The target, a bacterial HMA domain-containing protein: MTKKTYKVKGMDCDACAKMIELDLEDQNIKASCNYAKELLEVELTDDKDEEKVKNIVKNGGYELA

The starting binder, a 119-residue nanobody: QVQLVESGGGLVQPGGSLRLSCAASGSVSSFLMIGWYRQAPGEQRESVASMNSRGRTVYADSVKGRFTISRDNAKNTVALQMNSLKPEDTAVYYCHAWSLILGERYHYWGQGTQVTVSS

Predicted structure:
């Protein structure tokens, strides 16, 4: 299990951060997203999950840096 | 070209209800998020209720249990049912949406509709 932290671009408010958390949790990825810090932290159990995280966030209309 | 037009605002007594509607011209299926913001005089605009393209909803803590966002894809509209209204809900309410078109982010705002809660 590996924790990774990303900077997130494109969030307008706390609702955006909650939406990202919900979308990731729906795919069984533990996530914590903070709007004020512009940070997303995820717990990865498999290297393949990192690409899944990036795709989920991108499909929601945001960008990871 | 996408346009958002709000309706349903007005004057209501505390404890009353209003239903706001946002009619979208153009393709609603292109929105990644749509929802409602509000702004009281002298304050920053704040998110009230949001819905993403998958139907997940998020509400501000101050309105949870009282407000409900819903979408009618056949009519290309999004509604905000506001129950148990309080004086602190007084604000201009804006419909807001955004989408990606060819990788570019576009934001759309309505003109706003006044909601006044006063005895």

The site on the target combined a helical stretch, carrying hydrophobic A15, M19 and L22 beside acidic D23 and D26, with loops at G10 to C13 and G61 to Y62. The nanobody's CDR2 lay against the helical stretch, its CDR3 met the loops, and its CDR1 residue M33 rested on target C16 and M19. Numbering is sequential along each chain, not an antibody scheme.

All structures and outcomes here were computed, not measured, and real binding may differ.

## Mutant 1: R105->E

Following R105->E, the binder was predicted to hold the target far less tightly than the starting design. In CDR3, R105 had lain against target G10 and hydrogen-bonded to the G61 backbone. The mutant had no reliable pose. Glutamate cannot donate such a bond, and target D12 may also have repelled it.

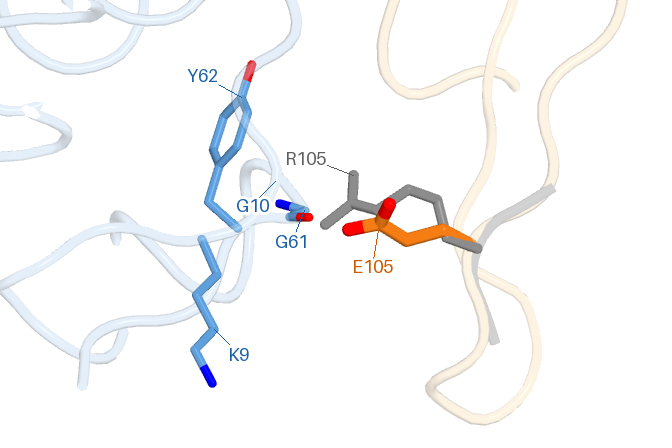
R105->E laid onto the earlier pose, with the old side chain gray, the new one orange, and target K9, G10, G61 and Y62 blue. The close-ups each come from a single predicted structure, whose polar contacts are dashed; the text follows the consensus of the predictions, so the two can differ.

## Mutant 2: N52->Q

Versus the running best, still the starting design, N52->Q was predicted to bind worse. N52 in CDR2 had rested on target M19, and the mutant could not be placed with confidence. Glutamine keeps the amide but adds a carbon, so length probably mattered here.

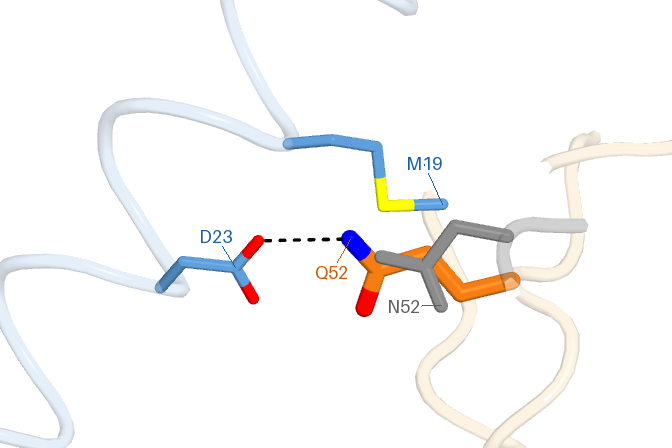
N52->Q beside target M19 and D23.

## Mutant 3: R54->L

R54->L left predicted binding about the same and was not kept. This CDR2 arginine had formed salt bridges with target D23 and D26, whereas leucine only grazed D23. Binder R56 may have compensated by gaining a salt bridge to D23 and contact with target M19. Binder K64 also no longer sat near the like charge of target K18.

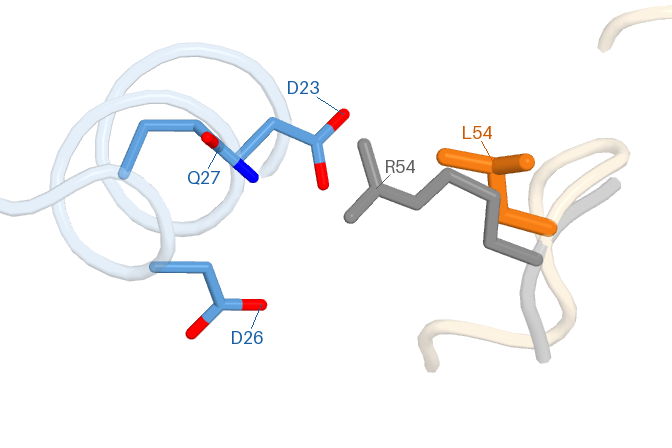
R54->L beside target D23, D26 and Q27.

## Mutant 4: L32->D/N52->I

With L32->D/N52->I, the binder ranked far below the running best in the predictions. L32 in CDR1 had skimmed target N59, G60 and G61, while binder N52 had sat on target M19. No dependable pose emerged, and either the new charge or the branched side chain could have been responsible.

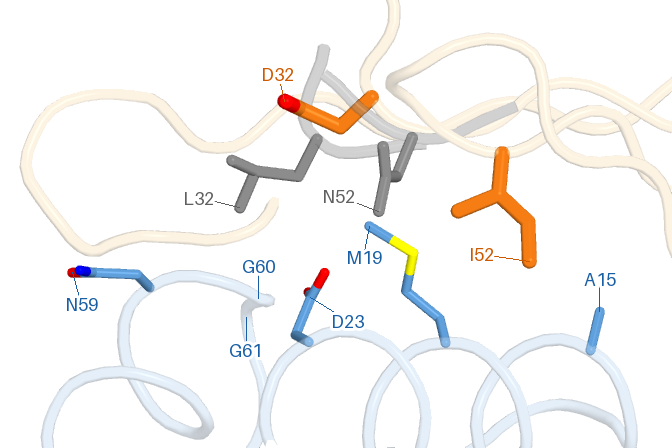
L32->D/N52->I with target M19, D23 and N59 to G61.

## Mutant 5: L32->F/R105->E

Following L32->F/R105->E, the binder was expected to bind far less tightly. Its placement became uncertain, along with the contacts R105 had made to target G10 and G61. R105->E had already done badly alone, so this said little about phenylalanine at 32.

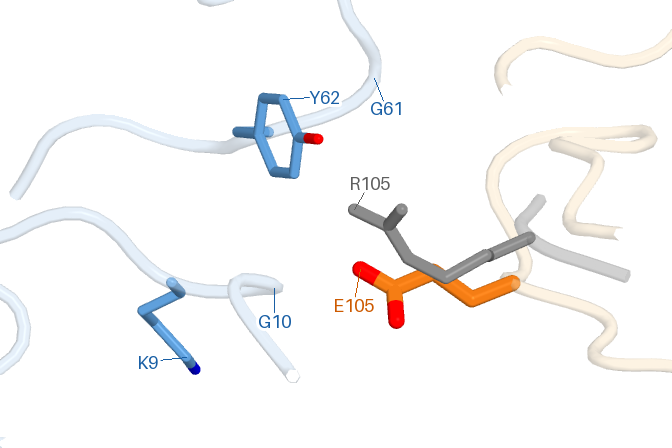
R105->E near target K9, G10, G61 and Y62.

## Mutant 6: R56->N

Versus the running best, R56->N bound better in the model and was carried forward. In CDR2, R56 had leaned on target L22 and formed a salt bridge with D26. Asparagine kept the L22 contact and hydrogen-bonded to both D23 and D26.

Binder N52 also gained a hydrogen bond to target D23, binder R54 settled against that aspartate, and binder R105 bonded to the target's G10 backbone. Framework S47 lost its contact with target C13. The shorter side chain may have let CDR2 sit more snugly on the acidic patch.

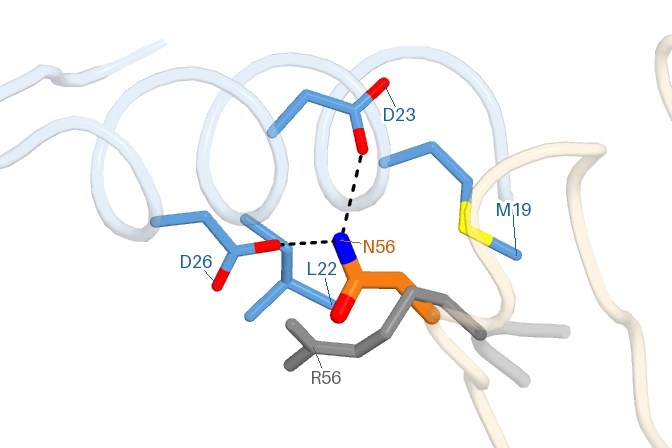
R56->N beside target M19, L22, D23 and D26.

## Mutant 7: S50->R/T57->D

S50->R/T57->D made predicted binding far weaker than in the new running best. Both CDR2 residues had touched the target only lightly, S50 at A15 and M19, and T57 at M19 and L22. The mutant found no convincing pose. Arginine's bulk may have crowded the helix, but its effect could not be separated from the aspartate's.

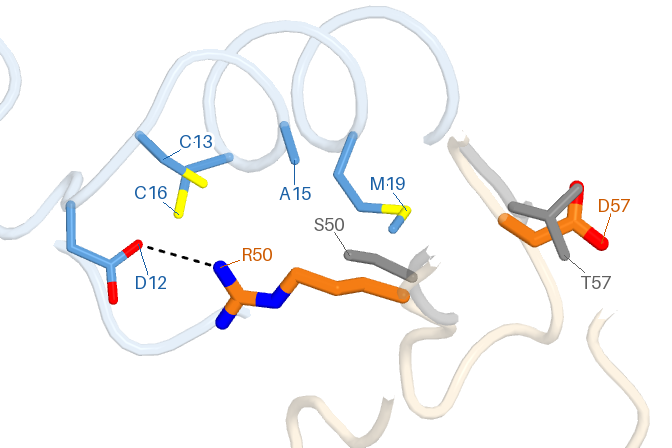
S50->R/T57->D with target D12, C13, A15, C16 and M19.

## Mutant 8: N56->S/W98->L

With N56->S/W98->L, the binder fell far below the running best in predicted binding. Serine lost the hydrogen bonds to target D23 and D26, and binder R54 stopped packing against D23. In CDR3, W98 had covered target G61 and Y62, while leucine made no lasting contact. New contacts from binder R105 to target Y62 and binder H107 to target D12 apparently could not offset losses in both loops.

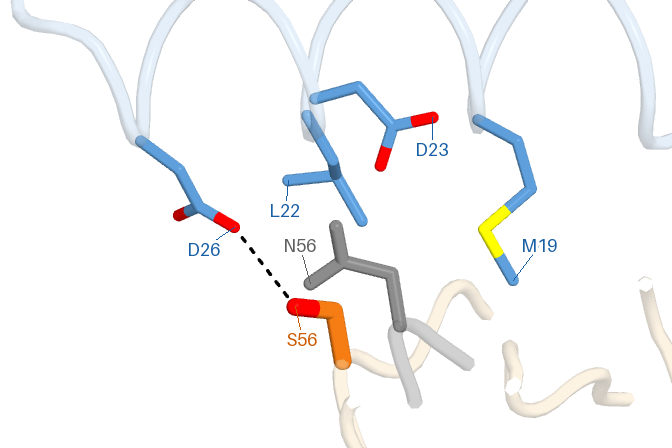
N56->S beside target M19, L22, D23 and D26.

## Mutant 9: L32->M/H107->T

Following L32->M/H107->T, the binder was predicted to bind less tightly. Methionine settled on target G60, which leucine had only brushed, but threonine lost the hydrogen bond from CDR3's H107 to target D12. That loss was a plausible cause, though neither mutation was tried alone.

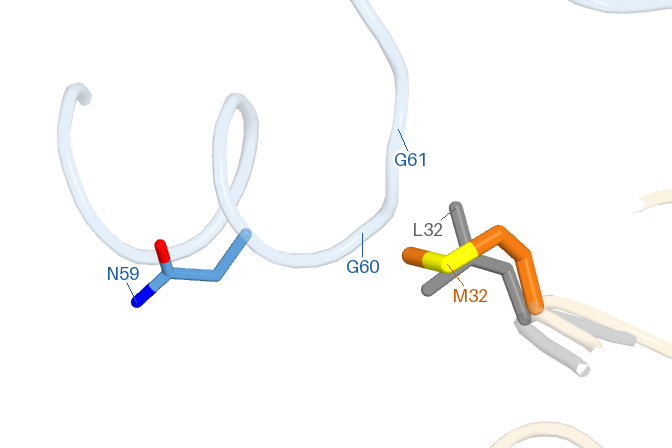
L32->M beside target N59, G60 and G61.

## Mutant 10: V58->I

Versus the running best, V58->I was computed to bind worse. V58 in CDR2 had nestled against target A15, K18 and M19. Isoleucine kept the latter two but traded A15 for L22, suggesting that even one extra carbon shifted the fit on the helix.

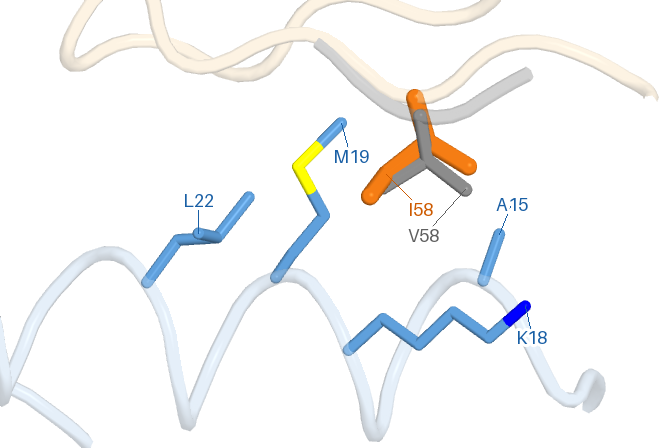
V58->I against target A15, K18, M19 and L22.

## Mutant 11: V58->R

V58->R made modelled binding far weaker. No trustworthy pose remained. A long, positive side chain probably suited neither the compact space valine had filled by target A15 and M19 nor the charge of target K18.

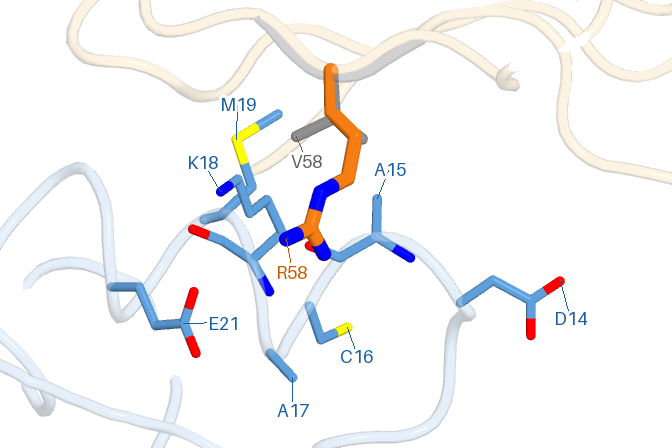
V58->R laid onto the earlier pose, with target residues including A15, K18, M19 and E21.

## Mutant 12: N56->A

With N56->A, the binder's predicted rank was far below the running best. Alanine merely brushed target M19, giving up the L22 contact and the hydrogen bonds to D23 and D26. This suggested that asparagine's advantage came from its own interactions, beyond simply being smaller than arginine.

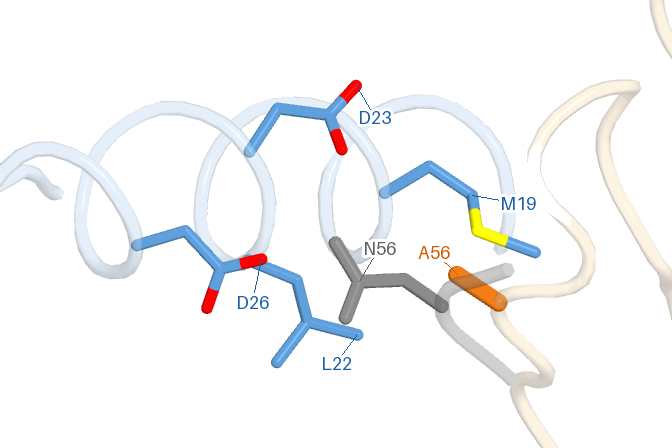
N56->A beside target M19, L22, D23 and D26.

## Mutant 13: N56->Q/V58->E

Following N56->Q/V58->E, the binder was expected to hold the target far less tightly. The model could not settle on a pose. Glutamine lengthened the side chain that had bonded to target D23 and D26, and glutamate put a charge where valine had met target A15 and M19. Either could have upset CDR2.

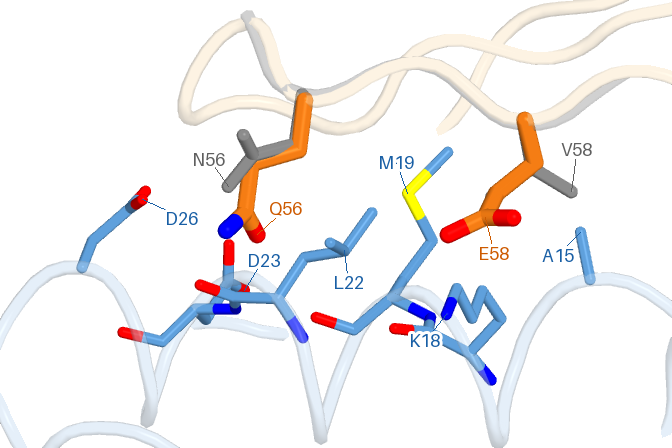
N56->Q/V58->E laid onto the earlier pose, with target A15, K18, M19, L22, D23 and D26.

## Mutant 14: N52->F

Versus the running best, N52->F was predicted to bind far worse. By now N52 both touched target M19 and hydrogen-bonded to D23. Phenylalanine cannot make that bond and was probably too large, which may explain why the mutant had no reliable placement.

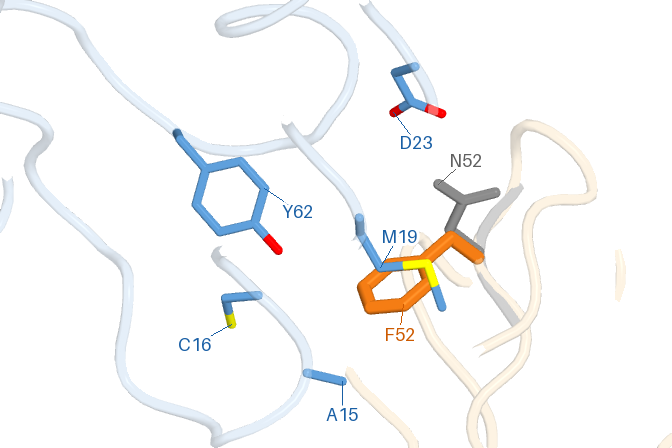
N52->F laid onto the earlier pose, with target A15, C16, M19, D23 and Y62.

## Mutant 15: V28->I/W98->L

V28->I/W98->L made computed binding weaker. Position 28 in CDR1 had no stable target contact before or after, while leucine at 98 again lost target G61 and Y62. Glycine leaves backbone exposed for a flat ring to cover, so losing tryptophan seemed the likelier cause, though it was not isolated.

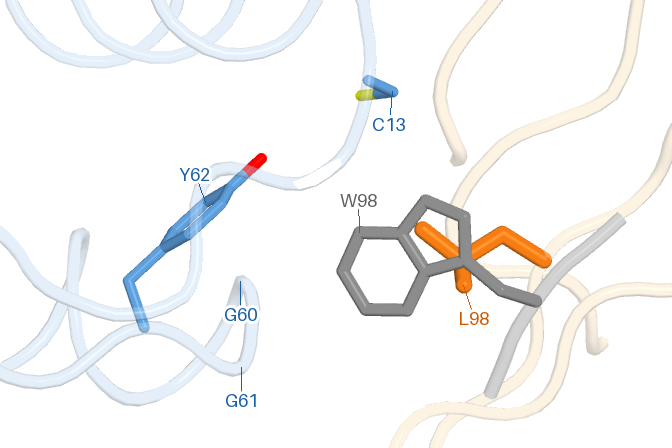
W98->L near target C13, G60, G61 and Y62.

## Mutant 16: R105->H

With R105->H, the binder was predicted to rank above the running best, and it took that place. R105 had hydrogen-bonded to the backbone of target G10 and G61 and formed a salt bridge with D12. Histidine kept the G61 bond and the packing on G10, and both pressed against and hydrogen-bonded to D12.

Binder S47 and W98 gained contacts with target D14 and C13 respectively, while binder L100 lost target G61. A compact ring that can still donate hydrogen bonds may have suited these loops better than a long, flexible chain.

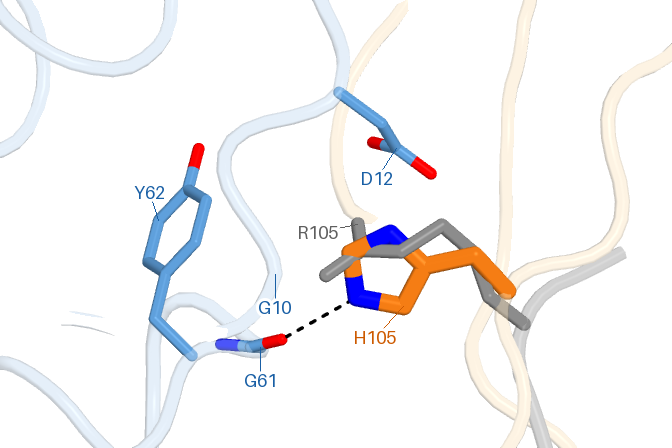
R105->H among target G10, D12, G61 and Y62.

## Mutant 17: N56->Y

Following N56->Y, the binder was modelled as binding far less tightly than the running best, which now carried N56 and H105. Its pose was uncertain. The large ring probably could not reproduce asparagine's close fit with target L22, D23 and D26.

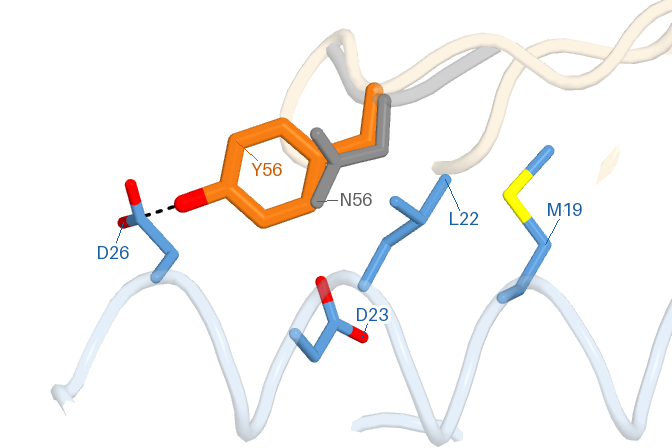
N56->Y beside target M19, L22, D23 and D26.

## Mutant 18: N56->R

Versus the running best, N56->R bound far worse in the prediction. Restoring the original arginine removed the amide that had bonded to target D23 and D26, and left no credible pose. The contacts did not explain why arginine had allowed one in the starting design but not alongside H105.

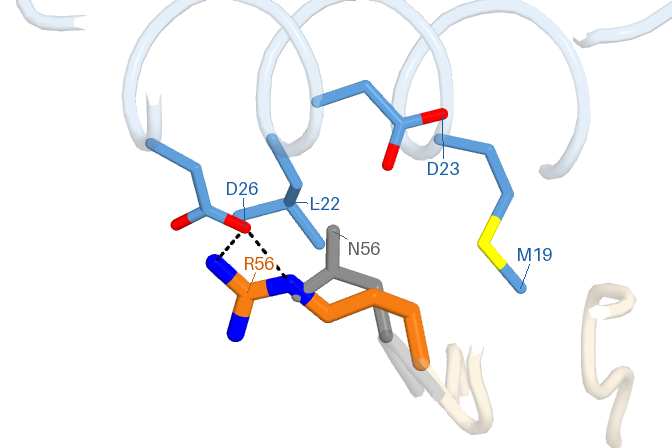
N56->R beside target M19, L22, D23 and D26.

## Mutant 19: L32->N/S50->E

L32->N/S50->E made predicted binding stronger, and both mutations were kept. Where leucine had skimmed the target, N32 hydrogen-bonded to the G60 backbone. E50 rested on target A15, which serine had only grazed, and binder L100 regained target G61. An amide suits exposed backbone, and glutamate reaches farther than serine, but neither mutation could be credited alone.

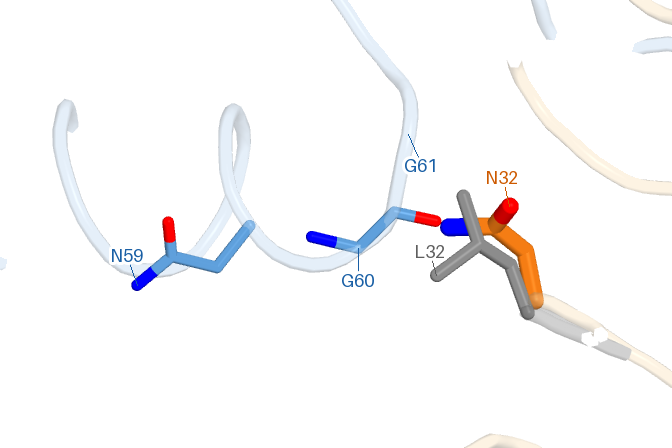
L32->N beside target N59, G60 and G61.

## The resulting design

The best design carried L32->N/S50->E/R56->N/R105->H. It was predicted to bind far better than the start, with moderate confidence in the modelled interface.

Its sequence: QVQLVESGGGLVQPGGSLRLSCAASGSVSSFNMIGWYRQAPGEQRESVAEMNSRGNTVYADSVKGRFTISRDNAKNTVALQMNSLKPEDTAVYYCHAWSLILGEHYHYWGQGTQVTVSS

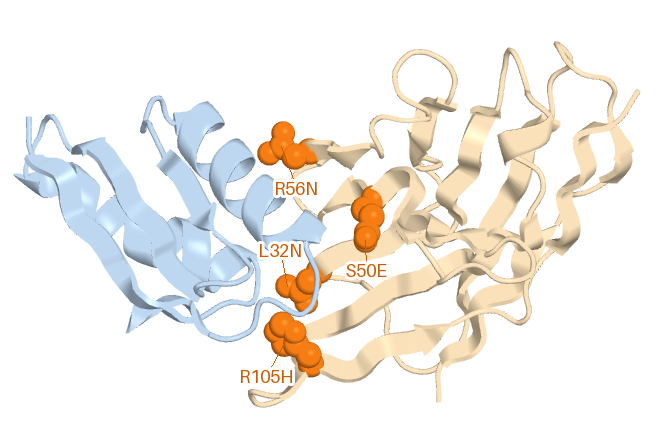
The final complex, with the target pale blue, the binder pale orange, and side chains that differ from the start as orange spheres.

## What this target wants

Along the target's helix, the predictions favored closely sized side chains in CDR2. Asparagines at binder positions 52 and 56 paired hydrogen bonds to the acidic patch with packing on target M19 and L22, and valine at 58 fitted against A15, K18 and M19. Positive charge was not automatically useful opposite the aspartates: asparagine beat arginine at 56, and leucine matched arginine at 54, at least while R56 was present.

At the target's loops, the predictions favored rings and hydrogen-bond donors, most clearly histidine at binder position 105, facing G10, D12 and G61. Support for binder W98 over target G61 and Y62, and H107 beside target D12, came only from paired mutations, as did support for the binder's N32 and E50.

The changes to avoid, by these predictions, were larger side chains at 52 or 58, trimming or enlarging asparagine at 56, glutamate at 105, and probably removing the aromatic ring at 98.